Engineer: The target is the molybdopterin synthase sulfur carrier subunit from Acetobacter peroxydans.

Target sequence: MTVTVLYFAALRERIGCESQMLDIPPEGLAVSDLLARLGAADAHTATALAEEPRLRVAVNHTLCAMHDLVRPGDEVAVFPPMTGG

Starting minibinder: SSSFRRVDFRKVDFEGLDEDELSYYVYRLQDQYLSREDVREMKRRAEEAGLSSEAYFEVLVLLAMRAAREGATGPARIMNLYLEVLREYVRRNQ

All structures and outcomes here are predictions, with no experiments behind them.

Does the F4Y, D18N variant gain or lose affinity compared with the starting design?

Analyst: Neither; predicted affinity is about the same, and the starting design remains the parent. Neither original loop residue has a steady target contact. Tyr4 now rests against target Glu75 and Asn18 grazes target Leu63, while binder Ser23 loses contact with target Met82.

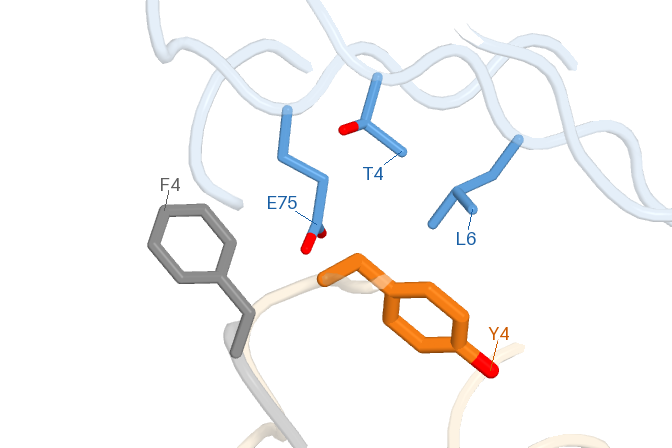
F4Y near target Thr4, Leu6 and Glu75, with the old binder laid onto the new pose, the old side chain gray, the new one orange and target residues blue. These views use one predicted model apiece and draw its polar contacts as dashes; a bond that most other predictions lack is treated as absent in the text.

Engineer: Is the S23L, R28H variant a stronger binder than the parent?

Analyst: No, it is predicted to be far weaker, with no reliable bound arrangement. In the parent's first helix, Ser23 touches target Met82 and Arg28 forms a salt bridge with target Glu75. Leucine may crowd the interface, and the shorter, mostly neutral histidine probably cannot keep the bridge.

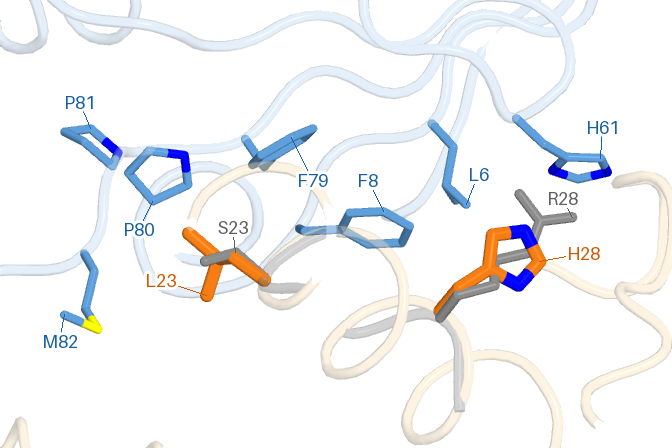
S23L and R28H with target Phe8, His61, Phe79 and Met82.

Engineer: Tell me what R5S, D20W and Y27M do to affinity.

Analyst: They lower it sharply in the prediction. Loop residue Ser5 hydrogen bonds to target Glu75, replacing Arg5's bond to the target Gly73 backbone. In the first helix, Trp20 still lies against target Arg56 but lacks the charge for Asp20's salt bridge. Met27 keeps target Phe8 and Phe79 but loses Ala9 and Met82. Binder Arg28's salt bridge also goes, so several losses could contribute.

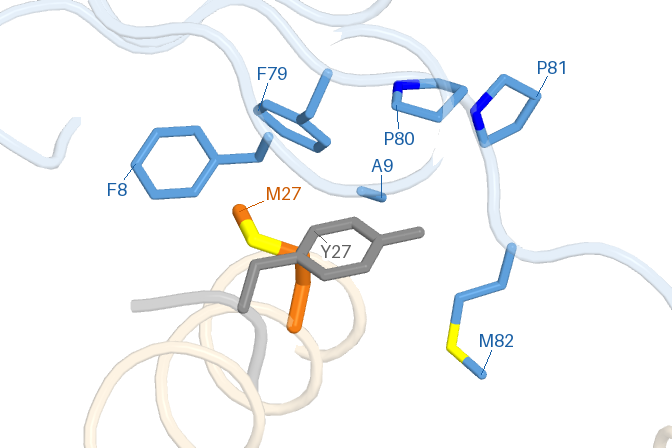
Y27M with target Phe8, Ala9, Phe79 and Met82.

Engineer: Does the D13N, E21H, V26I variant gain or lose affinity?

Analyst: It gains predicted affinity and becomes the parent. In the first helix, His21 keeps glutamate's contact with target Leu63 and adds a hydrogen bond to the target His61 backbone, while binder Tyr25 loses its bond to that backbone. Ile26, like valine, meets target Met82, and its extra carbon may improve the hydrophobic fit. Loop position 13 has no steady contact either way. Binder Arg28 also gains target Phe8, and binder Val7 loosens from target His61. No single mutation can be credited.

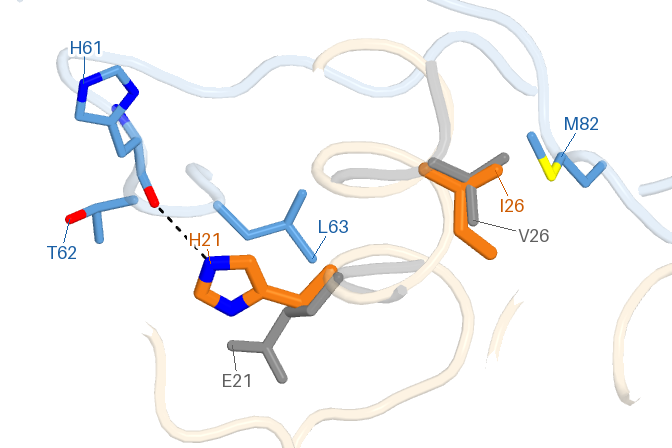
E21H and V26I with target His61, Thr62, Leu63 and Met82.

Engineer: Is the V7I, H21E variant stronger than this parent?

Analyst: No, it is modelled as equivalent, and neither mutation is kept. Loop residue Ile7 sits against target His61, which valine only brushes. Glu21 keeps target Leu63 but gives up the backbone hydrogen bond. A gain and a loss may be cancelling.

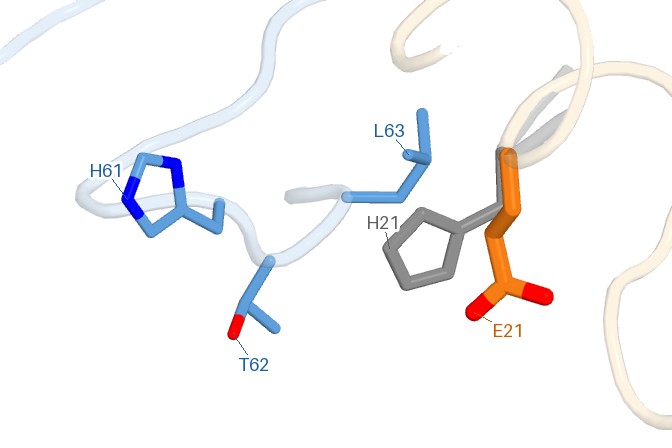
H21E with target His61, Thr62 and Leu63.

Engineer: What do R28T, R36Y and L60M do to affinity?

Analyst: They lower predicted affinity greatly. Thr28 loses the salt bridge to target Glu75 and hardly reaches target Phe8. Tyr36, in the second helix, adds only a faint contact with target Glu13, and position 60, in the third, meets target Met82 with either side chain. Losing the long, charged arginine is the likeliest cause.

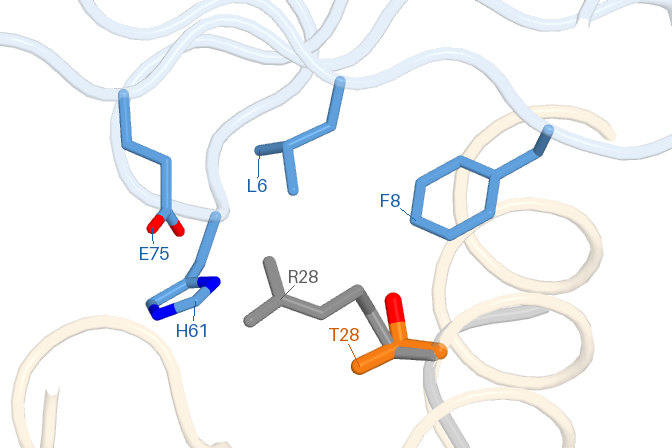
R28T with target Leu6, Phe8, His61 and Glu75.

Engineer: Does the P75A, R77E, Y82F variant gain or lose affinity?

Analyst: Neither; computed affinity is conserved, and the parent stays. These positions lie in the binder's fourth helix and make no steady target contact before or after, which probably explains their tolerance.

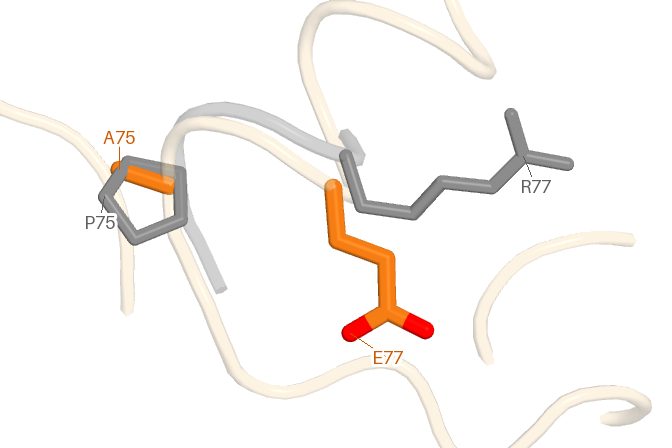
P75A and R77E, with no target residue close enough to draw.

Engineer: Is the E19D, Y25I variant a stronger binder?

Analyst: No, it is predicted to be weaker. Both positions are in the first helix. Glu19 hydrogen bonds to target Thr83, which the shorter aspartate only grazes, and Ile25 loses tyrosine's light touch on target His61. Nearby changes are mixed: binder Val7 gains target His61 and binder Ser23 bonds to the target Met82 backbone, but binder Asp20 leaves target Leu63.

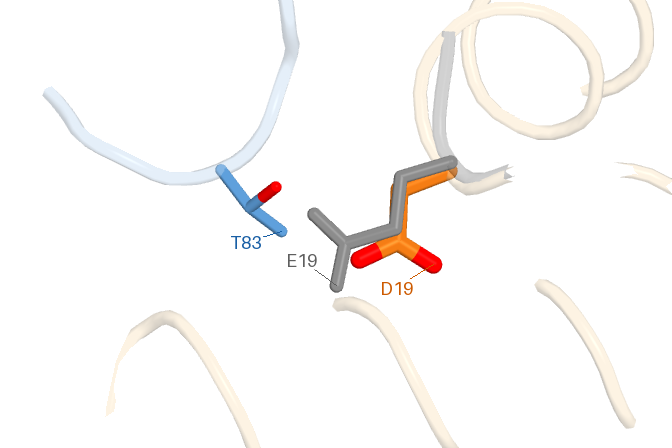
E19D with target Thr83.

Engineer: Tell me what E19P, Q30M and R36K do to affinity.

Analyst: They leave predicted affinity about unchanged and are not carried forward. Pro19 loses target Thr83 altogether, while Met30 and Lys36 pick up glancing contacts with target Met82 and Glu13, respectively. The Thr83 hydrogen bond therefore looks dispensable, so the previous loss may come from Y25I or something specific to aspartate.

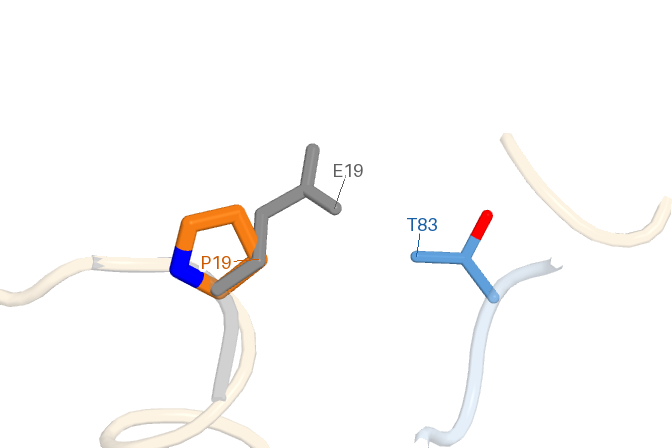
E19P with target Thr83.

Engineer: Does the V7T, Q30T, F57D variant gain or lose affinity?

Analyst: It is predicted to lose a great deal, and no dependable complex emerges. The parent's Val7 and Gln30 make little or no contact, but its Phe57, in the third helix, lies against target Met82 and Thr83. Aspartate puts a charge beside that hydrophobic methionine and may also disturb the binder's fold.

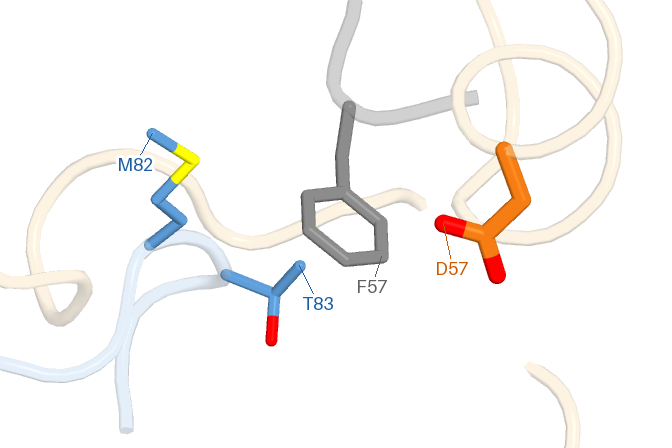
F57D near target Met82 and Thr83, with the variant laid onto the parent's pose.

Engineer: Is the E19T, Y27I, R28P variant stronger?

Analyst: No, it is modelled as far weaker, and its placement is uncertain. The parent's Tyr27 nestles among target Phe8, Ala9, Phe79, Pro80 and Met82 and hydrogen bonds to the Pro80 backbone. Isoleucine has neither the ring nor the hydroxyl. Pro28 cannot bridge to target Glu75 and may distort the helix. Both probably matter more than replacing Glu19.

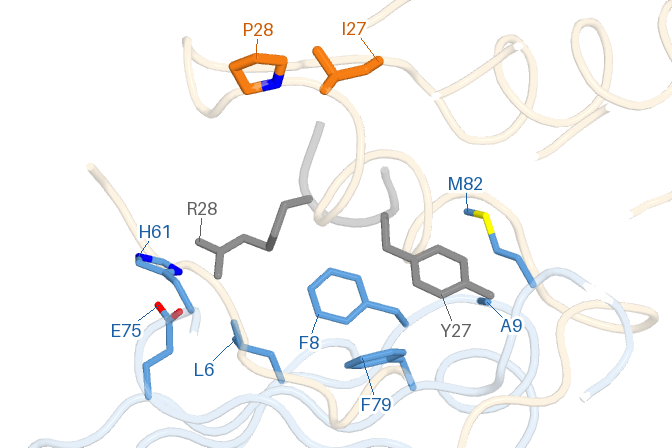
Y27I and R28P near target Phe8, Glu75, Phe79 and Met82, with the variant laid onto the parent's pose.

Engineer: What do R5E, I26V and Y27Q do to affinity?

Analyst: They lower predicted affinity steeply, leaving no trustworthy pose. Gln27 can hydrogen bond but offers no aromatic face to the target's hydrophobic patch. Val26 trims a side chain that meets target Met82, and Glu5 could repel target Glu75, which Arg5 brushes. I suspect Y27Q most, though it is not isolated.

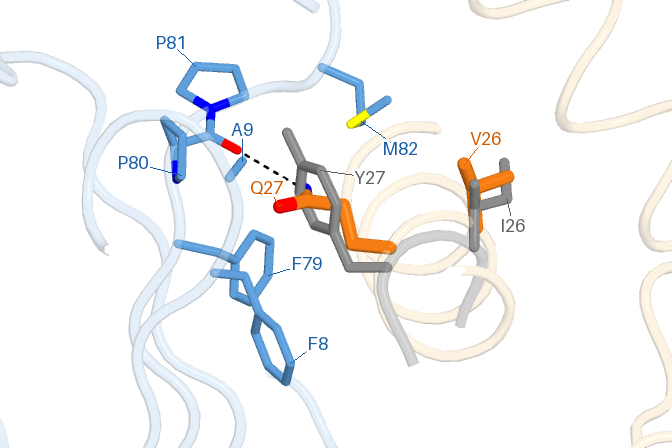
Y27Q and I26V with target Phe8, Phe79, Pro80 and Met82.

Engineer: Does the Y27H, L60M variant gain or lose affinity?

Analyst: It loses heavily in the prediction. His27 keeps the backbone hydrogen bond and still meets target Phe8, Phe79 and Met82, but no longer fits against Ala9 and Pro80. Met60 loses leucine's contact with target Met82. This suggests that the hydrogen bond is not enough without full hydrophobic coverage.

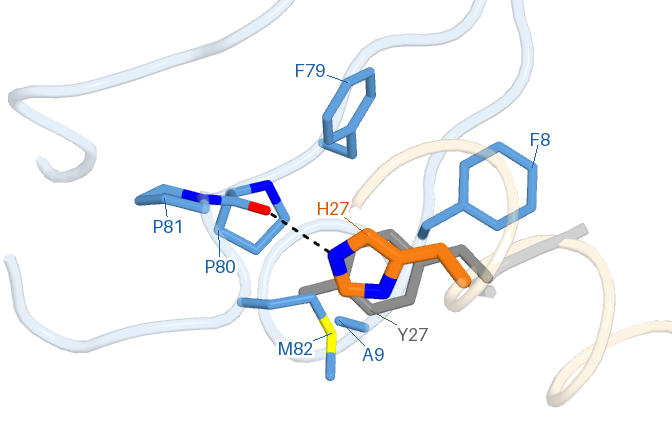
Y27H with target Phe8, Ala9, Phe79, Pro80 and Met82.

Engineer: Is the R5P, I26V, D31F variant a stronger binder?

Analyst: No, it is predicted to be much weaker. Asp31, in the first helix, touches target Phe8 and forms a salt bridge with target Arg12. Phe31 trades that bridge for contacts with target Leu6 and Glu18. Binder Arg36 now sits near the like-charged Arg12, although binder Arg40 gains a bridge to target Glu13. Val26 only skims target Met82, position 5 stays marginal, and binder His21 and Tyr27 lose their hydrogen bonds, so the damage may be shared.

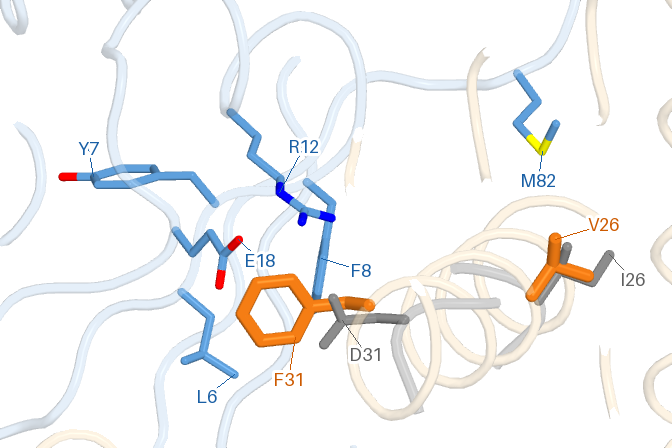
D31F and I26V with target Leu6, Phe8, Arg12, Glu18 and Met82.

Engineer: Tell me what Y24F and F57S do to affinity.

Analyst: They lower computed affinity greatly, with no convincing bound structure. The parent's Tyr24, in the first helix, lies against target Ala58, His61, Ala77 and Phe79 and hydrogen bonds to His61. Phenylalanine lacks the hydroxyl for that bond, while Ser57 removes the ring covering target Met82 and Thr83. Either could be responsible.

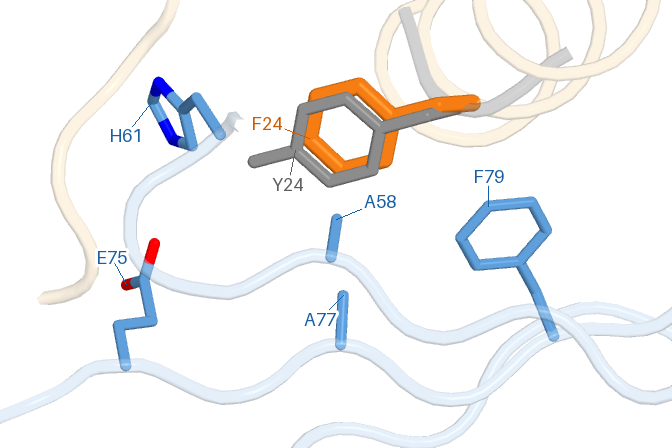
Y24F with target Ala58, His61, Ala77 and Phe79.

Engineer: Does the D18W, Y27L variant gain or lose affinity?

Analyst: It loses much of its predicted affinity and cannot be placed reliably. Leu27 is hydrophobic, but probably cannot replace tyrosine's flat ring and bond to target Pro80. Binder Asp18 only grazes target Leu63, though a bulky tryptophan there could also interfere.

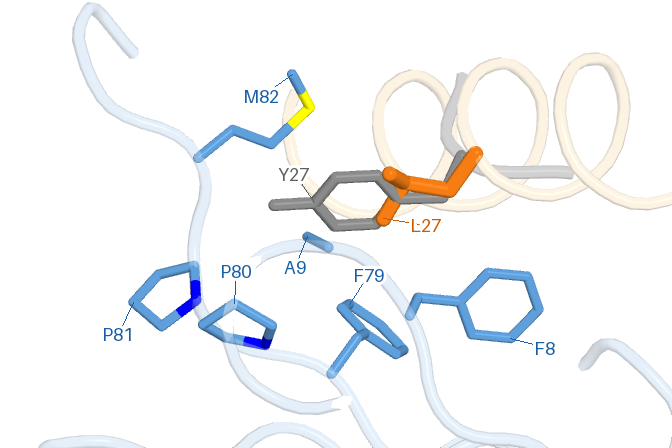
Y27L with target Phe8, Phe79, Pro80 and Met82.

Engineer: Is the V7I, G16A variant stronger than the parent?

Analyst: Yes, it is predicted to be stronger and becomes the parent. Ile7 again turns valine's light touch on target His61 into firm contact, this time with binder His21 retained. Position 16 has no steady contact either way, though alanine may stiffen its loop. Binder Ser23 gains a hydrogen bond to the target Met82 backbone, while binder Asp20 leaves target Leu63. This fits the idea that H21E masks a benefit from V7I, but G16A may contribute too.

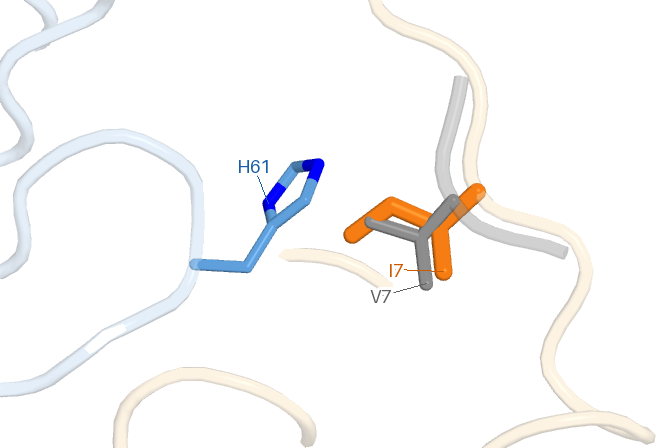
V7I with target His61.

Engineer: What do Y25H and D31E do to affinity?

Analyst: They lower it sharply in the model. Position 25 still only brushes target His61. Glu31 keeps the charge and touches target Leu6 and Phe8, yet loses the bridge to target Arg12, suggesting that length matters. Binder His21 and Ser23 lose their hydrogen bonds and Arg28 its salt bridge, and new contacts from binder Phe4 apparently do not compensate.

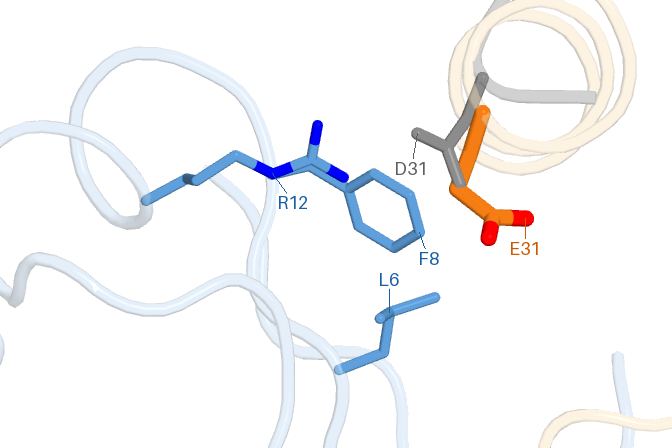
D31E with target Leu6, Phe8 and Arg12.

Engineer: Does the F4Y, F14L, R28V variant gain or lose affinity?

Analyst: It shows a large predicted loss. Tyr4 gains contacts with target Leu6, Phe8 and Glu75, while Val28 keeps target Phe8 but loses the Glu75 salt bridge. That again points to arginine's charge, although F14L, in a loop with no steady target contact, could affect the binder's own packing.

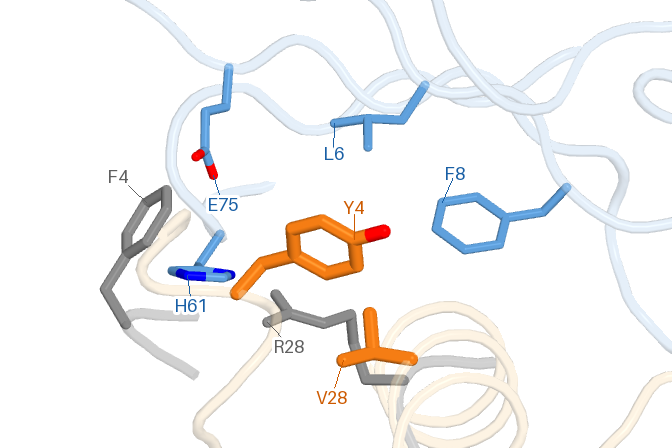
F4Y and R28V near target Leu6, Phe8, His61 and Glu75, with the old binder laid onto the new pose.

Engineer: Which design is best overall?

Analyst: The one carrying V7I, D13N, G16A, E21H and V26I. It has a confidently modelled interface and is predicted to bind far better than the start.

Final sequence: SSSFRRIDFRKVNFEALDEDHLSYYIYRLQDQYLSREDVREMKRRAEEAGLSSEAYFEVLVLLAMRAAREGATGPARIMNLYLEVLREYVRRNQ

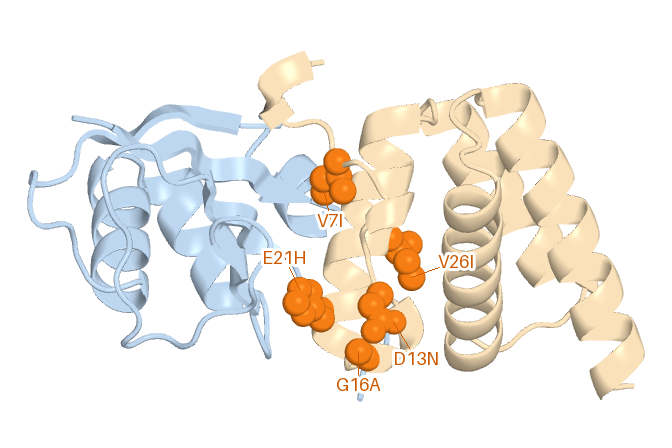
The final complex, with the target pale blue, the binder pale orange and side chains that differ from the start as orange spheres.

Engineer: What does this target want from a binder?

Analyst: The predictions favor a helix with an aromatic center. Binder Tyr27 covers the target's Phe8, Phe79 and Met82 patch and bonds to the Pro80 backbone, while binder Tyr24 meets and bonds to target His61. Hydrophobic binder residues Ile26, Phe57 and Leu60 surround target Met82. Near target His61, the favored combination is isoleucine at binder position 7 and a hydrogen-bonding histidine at 21.

Around that center, they favor complementary charges of suitable length: binder Asp20, Arg28 and Asp31 pair with target Arg56, Glu75 and Arg12, respectively.

They argue against replacing binder Tyr27, shortening Arg28, enlarging Asp31 or making Phe57 small and polar, though each lesson is inferred from combined mutations. Extra contacts at the edge do not appear to repay losses at these positions, whereas the sampled positions in the binder's fourth helix tolerate change.